Substitutions in a nanobody against a GRAM domain-containing protein

The target is a GRAM domain-containing protein from Bacteroidota.

Target sequence: MMTVKLYENETVLKAANTSYYDSTAQVDGKLILTNQRIYFKTMTEEKKHIDFEILPNQIKEVMFFNTWKIIPNGLSVITKEGKELKFLVKNRDQWCLMINKMY

Starting nanobody, numbered sequentially along the chain: QVQLQESGGGLVQAGGSLRLSCAAAGRTSSIVLMGWFRQAPGKEREFVGTMDLRIGDIYYADSVKGRFIISRDNAKNTVYLQMNSLKPEDTAVYYCAADLPEHIDADEPGYWGQGTQVTVSS

Structure prediction before any mutation:
């Protein structure tokens, strides 16, 4: 069971399985969008320290990347500090639309 | 380091079916994507389809949607391409391809098989 504790007046808008990529590291988990934040929850307890959130005021932009220049599965969230958080997701257009509304 | 071995190619009549297999060896637990490309004589190599082995999504080229089915054997590092309703235009060398995490936004797959010939006669 996912154990993300929600803030007061926070509701989950979208959640899906994803793979998160940081440099060459790959972590399986869930990408969760609420009315207040983006949250990445790792699939296993041993990698729990990798869980993170992205607050709307930290977001500079959302970008797409295509695996093999063909596969429309890549979603990047770029922070104002210049960090690029890469996810492989299904239906990335919907993710992008919903995230763009919050920042 | 990943090694890929295709099998199952051959000669088949139009309208027929054929199943290709791709077995992986080496760093198999790290593979993110496994899939298929093909190259017909005088043409550039083109994408056929792939499976994301981590989240389970499957992607197909428009030219094969509804006719080709990608699946995997959970207990083996093997991906299959079931080709149905074959047409002469499907005649090509079919290549298995794979990627590891370090290649996730590269322009092309990092690992390739040797290819297997599929010939569809009328």
């Amino acid at each position: 069971m996912m154990t993300v504790k929600l803030y007061e007046n926070e509701t989950v808008l979208k959640a899906a399985n994803t793979s998160y990529y940081d440099s060459t590291a790959q972590v399986d988990g869930k990408l969760i969008l609420t009315n207040q934040r983006i949250y990445f929850k790792t699939m296993t307890e041993e990698k729990k320290h990798i869980d993170f959130e992205i607050l709307p005021n930290q977001i500079k932009e959302v970008m797409f990347f295509n695996t093999w220049k063909i596969i429309p599965n890549g979603l990047s969230v770029i922070t104002k500090e210049g960090k690029e958080l890469k996810f492989l997701v299904k239906n990335r257009d919907q993710w992008c639309l919903m995230i763009n509304k919050m920042y | 380091q990943v090694q890929l071995q295709e099998s199952g190619g051959g000669l088949v009549q139009a309208g027929g079916s054929l199943r290709l297999s791709c077995a992986a060896a080496g760093r198999t637990s790290s593979i993110v994507l496994m899939g298929w490309f093909r190259q017909a004589p005088g043409k550039e190599r083109e994408f056929v389809g792939t499976m994301d082995l981590r989240i389970g999504d499957i992607y197909y080229a428009d030219s094969v949607k509804g006719r080709f089915i990608i699946s995997r054997d959970n207990a083996k590092n093997t991906v299959y391409l079931q080709m149905n309703s074959l047409k002469p235009e499907d005649t090509a060398v079919y290549y298995c391809a794979a990627d590891l995490p370090e290649h996730i936004d590269a322009d092309e797959p990092g690992y390739w098989g040797q290819g297997t010939q599929v010939t569809v006669s009328s």

All structures and binding changes described here were computed, and none was observed in an experiment.

Round 1. The CDR3 substitutions D105P and D107E were predicted to impair binding, so the starting design remained the reference. The nanobody's Asp105 and Asp107 had formed salt bridges with the target's Lys86 and Lys69, respectively. Pro105 packed against target Tyr21, Phe65 and Lys86 but had no charge to offer, while Glu107 lay against Lys69 without pairing with it. The lost bridges may have mattered, though the nanobody's Phe47 also slipped off target Trp68 and Ile71.

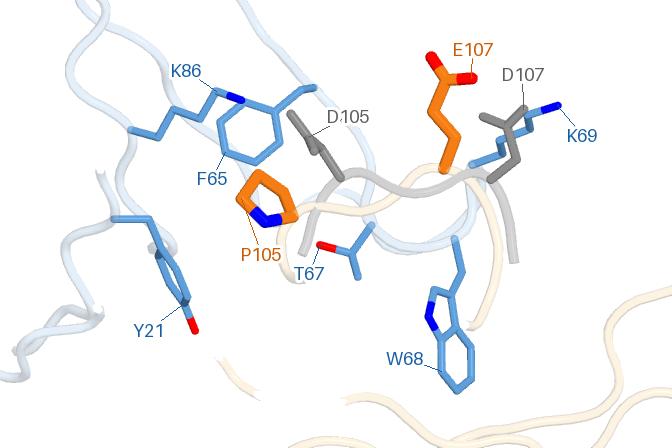
D105P and D107E near target Phe65, Lys69 and Lys86, with old side chains in gray, new ones in orange and target residues in blue. The close-ups each come from a single predicted structure, whose polar contacts are dashed; the text counts only contacts that most of the models share.

Round 2. M34V in CDR1, with T50M and D52N in CDR2, was predicted to improve binding, and this became the reference. Asp52 had only grazed the target's Leu88, whereas neutral Asn52 hydrogen-bonded to target Ser19. Met50 kept threonine's contacts with target Trp68 and Ile71, plausibly suiting these nonpolar partners better, and Val34 hardly reached the target. No single substitution could be credited.

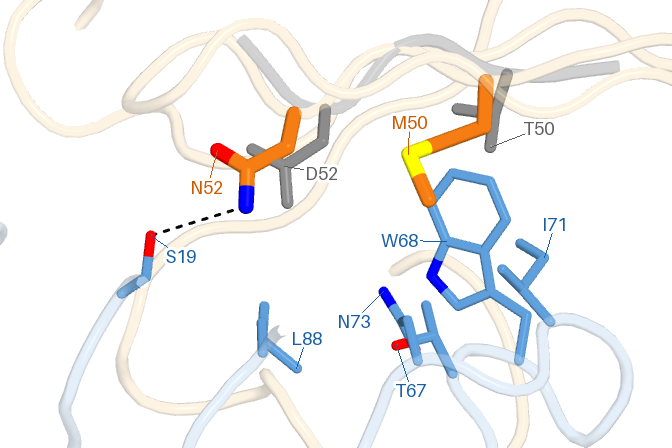
T50M and D52N with target Ser19, Trp68, Ile71 and Leu88.

Round 3. Predicted binding improved with V32W in CDR1 and I58L in CDR2, and both were carried forward. Val32 had made only marginal contact with the target's Tyr21, while the broad tryptophan ring covered target Ser19, Tyr21 and Gln26. Position 58 hydrogen-bonded to target Lys90 through its backbone both before and after, making the added packing at 32 the likelier explanation.

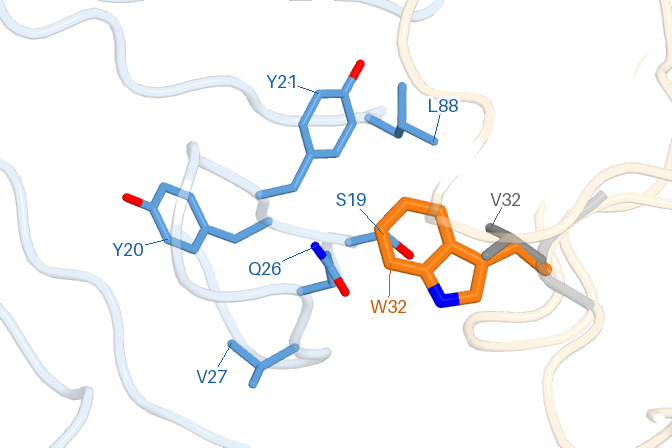
V32W beside target Ser19, Tyr21 and Gln26.

Round 4. G35K in CDR1 and Y59W in CDR2 were predicted to impair binding severely, and were dropped. The variant could not be placed reliably on the target, so its contacts were unknown. In the reference, Gly35 sat at the edge of target Trp68, and Tyr59 lay against target Ile71, Asn73 and Lys90. A long, charged lysine or a wider ring may not have fitted.

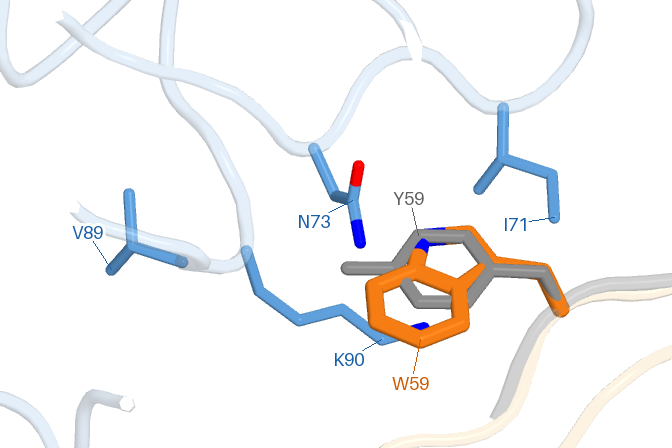
Y59W, laid onto the reference pose, near target Ile71, Asn73 and Lys90.

Round 5. Three CDR3 substitutions, D99Y, I104R and D107E, were together predicted to impair binding, leaving the reference unchanged. Tyr99 still packed on the target's Trp68 but lacked aspartate's hydrogen bond to it. Arg104 scarcely met target Tyr21, where isoleucine had supplied a nonpolar surface. Glu107 traded the salt bridge with target Lys69 for a hydrogen bond between backbones. Any of these losses could have contributed.

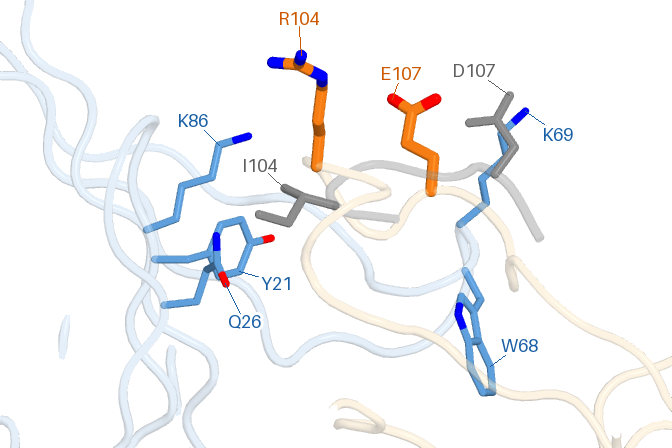
I104R and D107E with target Tyr21, Trp68 and Lys69.

Round 6. W32E in CDR1 and D105G in CDR3 were predicted to improve binding, giving a new reference. Glu32 packed on the target's Tyr21 and Gln26, as tryptophan had, and also hydrogen-bonded to both. Gly105 gave up the salt bridge to target Lys86, but the neighboring Ala106 regained a backbone hydrogen bond with target Trp68, and the nanobody's Leu33 reached target Leu88. Glycine's flexibility may have helped the loop settle, although the two substitutions were not separated.

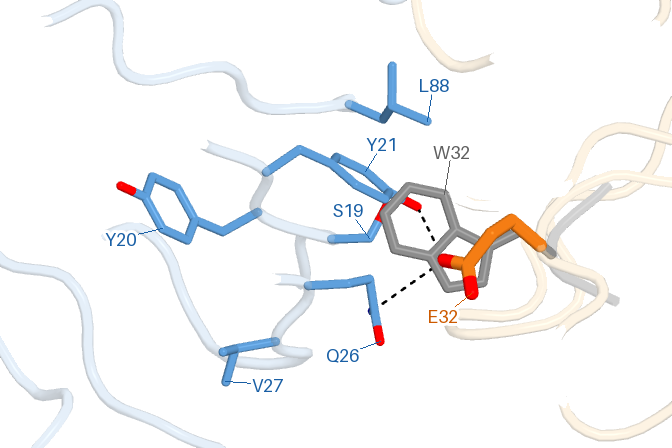
W32E beside target Ser19, Tyr21 and Gln26.

Round 7. A large impairment of binding was predicted for I55L in CDR2 with G105D in CDR3, and neither was kept. Leu55 packed on the target's Asn17 and Thr18 just as isoleucine had, and Asp105 restored the bridge to target Lys86. However, the nanobody's Glu32 lost target Gln26, and its Leu33 lost target Leu88. The bridge apparently did not make up for the disturbance elsewhere.

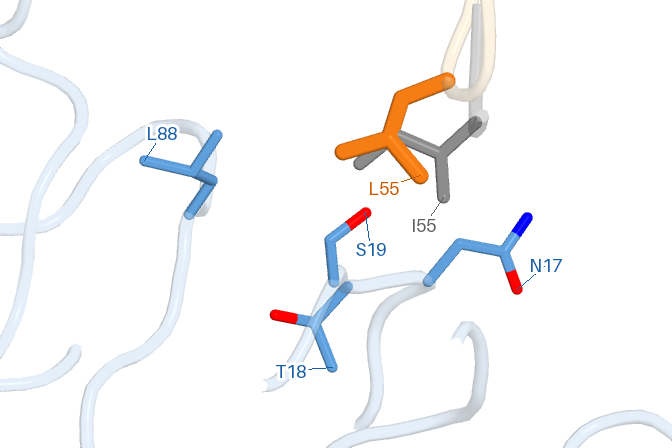
I55L next to target Asn17 and Thr18.

Round 8. E32H in CDR1 and I104S in CDR3 were predicted to impair binding, and the reference stood. His32 kept the hydrogen bond to the target's Tyr21 but let go of Gln26. Ser104 also hydrogen-bonded to Tyr21, yet no longer reached target Leu88 as isoleucine had. The nanobody's Leu33 lost Leu88 too, suggesting that a new polar contact was poor compensation for uncovering this hydrophobic residue.

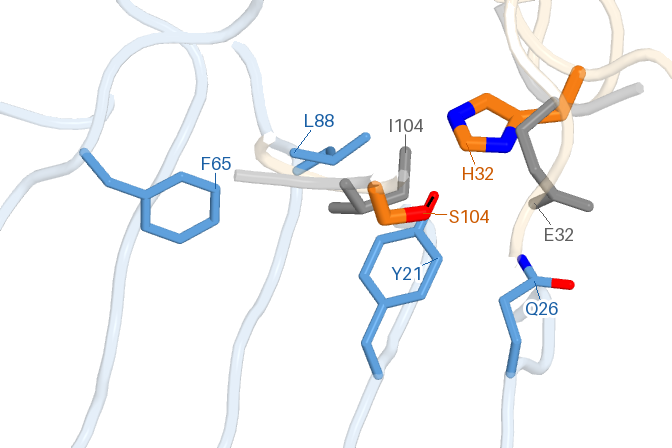
E32H and I104S with target Tyr21, Gln26 and Leu88.

Round 9. Combining L33K, R54Y and D99Y, one in each CDR, was predicted to impair binding greatly, and the set was discarded. No trustworthy binding geometry emerged. In the reference, Leu33 touched target Trp68 and Leu88, Arg54 lay against target Asp28, and Asp99 hydrogen-bonded to Trp68. Placing a charge between hydrophobic residues at position 33 was one plausible cause.

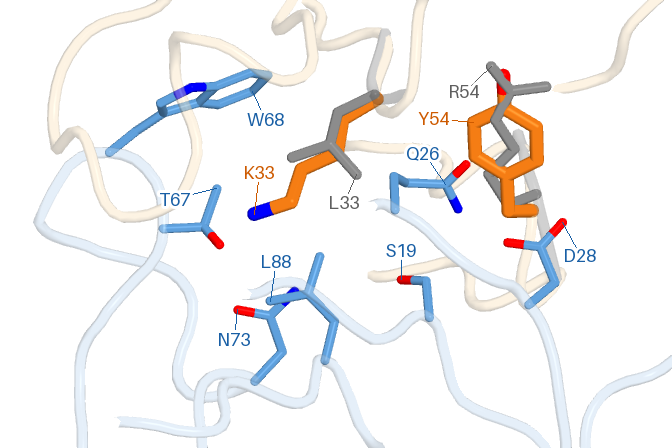
L33K and R54Y, laid onto the reference pose, near target Asp28, Trp68 and Leu88.

Round 10. With A106M and D107E in CDR3, predicted binding was essentially unchanged, so the reference stayed. Met106 only brushed the target's Asn66 and Trp68, and lost alanine's backbone hydrogen bond to Trp68. Meanwhile Glu107 gained a backbone hydrogen bond with target Lys69, and the nanobody's Glu108 formed a salt bridge with that lysine. Gains and losses seemed to cancel.

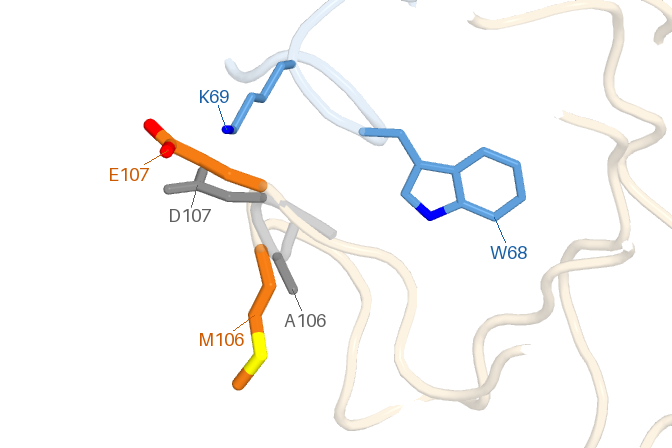
A106M and D107E beside target Trp68 and Lys69.

Round 11. E32D alone was predicted to improve binding, and it entered the reference. The shorter CDR1 side chain kept its packing and hydrogen bond with the target's Tyr21 but released target Gln26. The nanobody's Arg54 now hydrogen-bonded to the Gln26 backbone and packed on target Ser19, while its Ile104 reached target Phe65. Trimming one methylene while keeping the charge may have let these neighbors fit more closely.

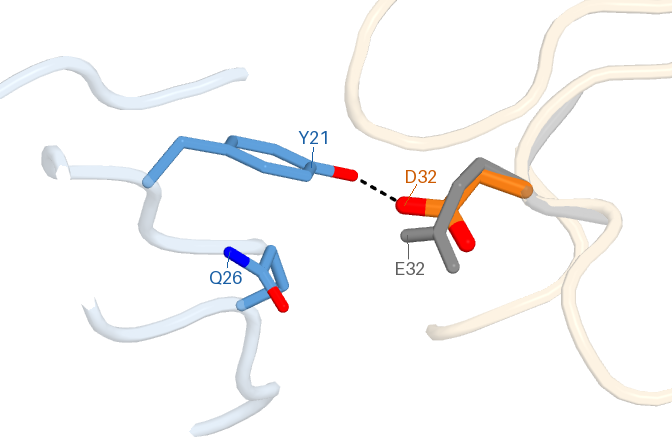
E32D with target Tyr21 and Gln26.

Round 12. P101T and I104F, both in CDR3, were predicted to impair binding sharply and were not adopted. Thr101 gained a backbone hydrogen bond to the target's Gln26 but lost proline's packing on Tyr21. Phe104 kept target Tyr21 and Leu88 while exchanging Phe65 for Gln26. The nanobody's Asp32 and Leu33 also lost packing, so the bulkier ring or the loss of proline's rigidity may have unsettled the site.

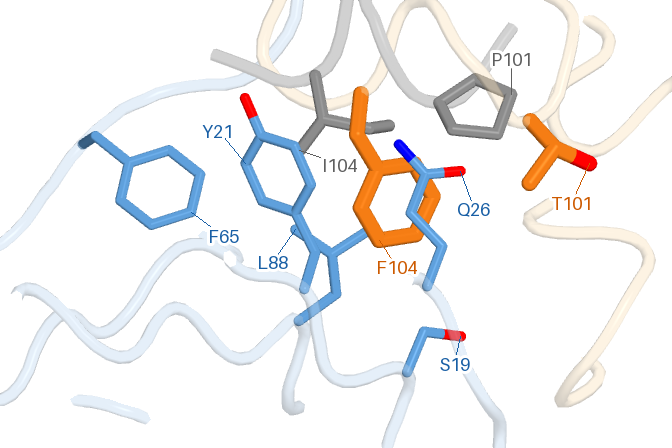
P101T and I104F among target Tyr21, Gln26, Phe65 and Leu88.

Round 13. For R54Y in CDR2 with D107E in CDR3, the prediction was strongly impaired binding, and the reference held. Glu107 preserved the salt bridge with target Lys69. Tyr54 stayed on target Asp28 but left Ser19 and Gln26 for Asn17, Thr18, Met43 and the Gly29 backbone. The nanobody's Asn52 and Leu58 lost their hydrogen bonds, and its Asp32 came close to the like-charged Asp28. Removing arginine's positive charge from this acidic neighborhood was the likelier cause.

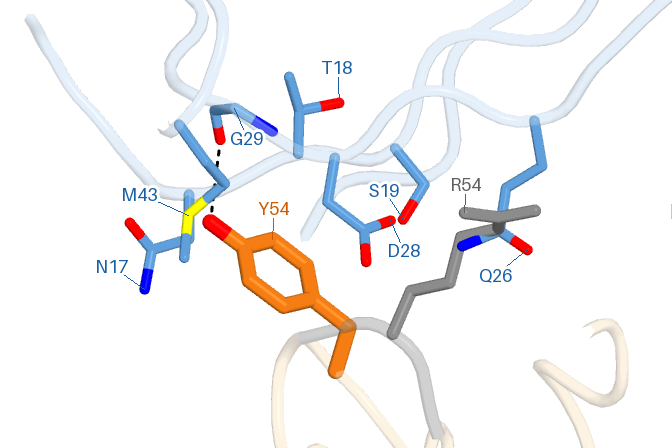
R54Y with target Asn17, Thr18, Gln26, Asp28, Gly29 and Met43.

Round 14. The CDR2 substitutions N52R, D57R and Y59F were predicted to impair binding heavily and were set aside. Arg52 retained the hydrogen bond to the target's Ser19 and added packing on Leu88. Arg57, however, put a positive charge beside target Lys90, where aspartate had been complementary. Phe59, lacking tyrosine's hydroxyl, kept target Ile71 but lost Asn73 and Lys90. Both repulsion and lost contact could have played a part.

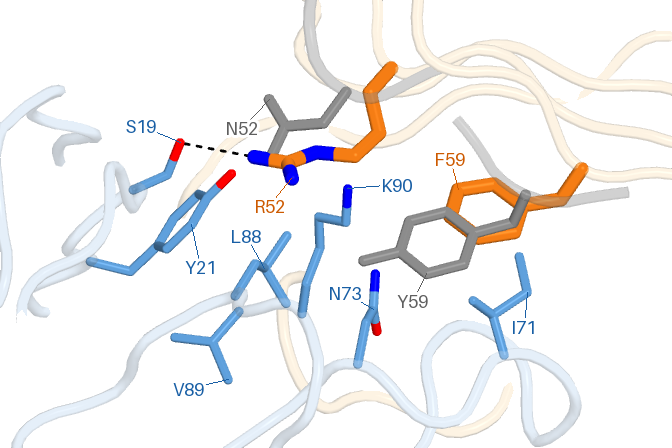
N52R and Y59F near target Ser19, Ile71, Asn73, Leu88 and Lys90.

Round 15. On its own, G105H in CDR3 was predicted to impair binding, so glycine was retained. Histidine packed on the target's Phe65 and Lys86 and hydrogen-bonded to Lys86, far more contact than glycine had made. Yet the nanobody's Leu33 lost target Leu88, and its Arg54 lost target Ser19 and the Gln26 backbone. As in round 7, a side chain here seemed to gain locally at the expense of the wider fit.

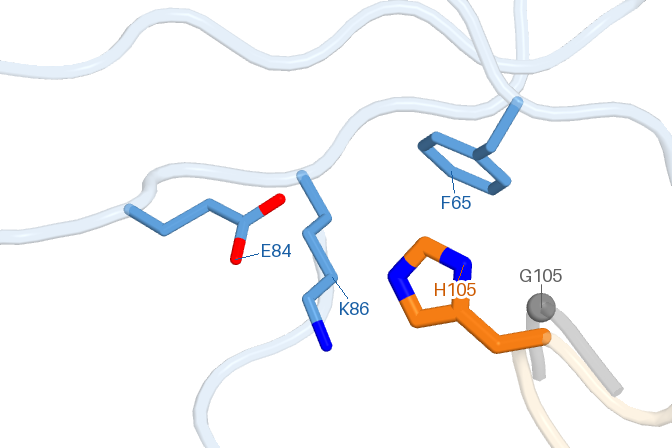
G105H beside target Phe65 and Lys86.

Round 16. Binding was predicted to be impaired by N52Q in CDR2 with D99T in CDR3, and the reference was kept. Thr99 preserved aspartate's hydrogen bond and packing with the target's Trp68. The longer Gln52 still bonded to target Ser19 and also reached Tyr21 and Leu88. It may have displaced its neighbors, since the nanobody's Leu33 and Arg54 lost the same contacts as in round 15, although Arg54 gained a salt bridge with target Asp28.

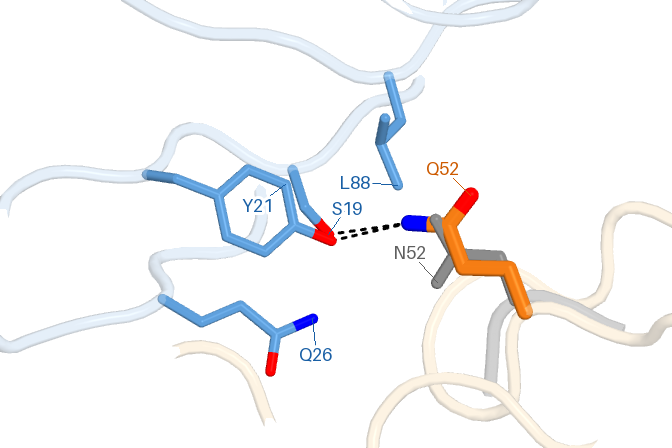
N52Q with target Ser19, Tyr21 and Leu88.

Round 17. Y59K in CDR2, with P101F and D107N in CDR3, was predicted to impair binding substantially and was not carried forward. Lys59 kept only target Ile71 of tyrosine's partners, and neutral Asn107 could not form the salt bridge with target Lys69. Phe101 added target Ala25 to proline's contacts, but the nanobody's Phe47 and Met50 both came off target Trp68. The losses were too widespread to assign to one substitution.

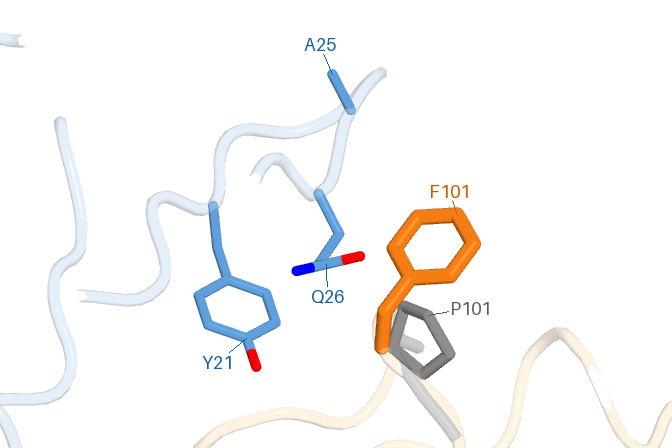
P101F near target Tyr21, Ala25 and Gln26.

Round 18. D99S and E108S in CDR3 were predicted to leave binding about the same, and the reference remained. Ser99 hydrogen-bonded to and packed on the target's Trp68 as aspartate had, while position 108 made little contact with either side chain. This suggested that a small hydrogen-bonding residue could serve at 99 without a negative charge.

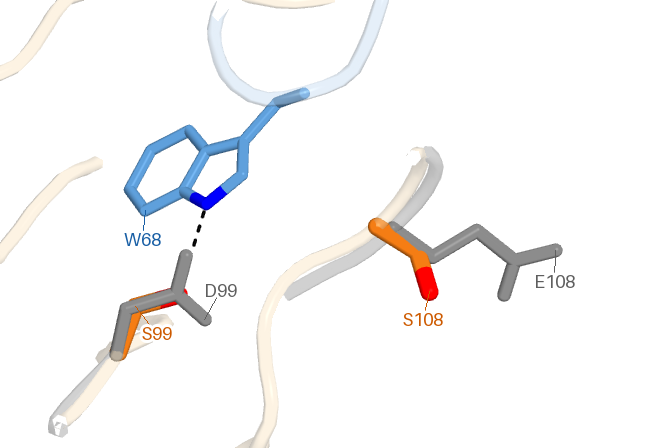
D99S and E108S beside target Trp68.

The best design overall came from round 11. It carried V32D, M34V, T50M, D52N, I58L and D105G, had a confidently modelled interface, and was predicted to bind far better than the starting nanobody.

Final sequence: QVQLQESGGGLVQAGGSLRLSCAAAGRTSSIDLVGWFRQAPGKEREFVGMMNLRIGDLYYADSVKGRFIISRDNAKNTVYLQMNSLKPEDTAVYYCAADLPEHIGADEPGYWGQGTQVTVSS

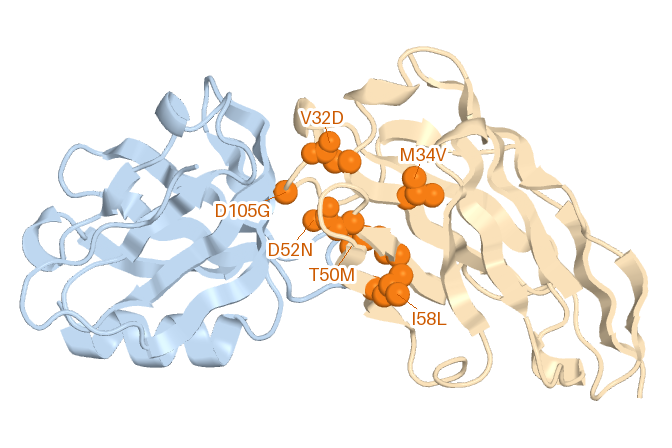
The final complex, with the target in pale blue, the nanobody in pale orange and side chains that differ from the start as orange spheres.

The predictions favored a binder that enclosed the target's Trp68 and nearby Ile70 and Ile71 with nonpolar side chains, supplied by Leu33, Phe37, Phe47, Met50 and Pro109. A small polar residue at nanobody position 99 and the Ala106 backbone added hydrogen bonds to Trp68. Around target Tyr21 and Leu88, the preferred nanobody residues were a short, acidic Asp32 and the compact, nonpolar Leu33, Pro101 and Ile104.

In CDR2, the predictions favored Asn52 for target Ser19, Arg54 near target Gln26 and Asp28, and Asp57 and Tyr59 beside target Lys90. In CDR3, they favored glycine at 105 and an acidic residue facing target Lys69. The choices at 32 and 105 had the most direct support, because only those positions were changed alone.

Other warnings came from combined substitutions: lysine at nanobody positions 33 or 35, positive charge facing target Lys90, longer side chains at 52, tyrosine at 54 or 99, and any tested replacement at 59, 101 or 104. Above all, the predictions disfavored gaining a local contact while loosening the surrounding fit, especially between the nanobody's Leu33 and the target's Leu88.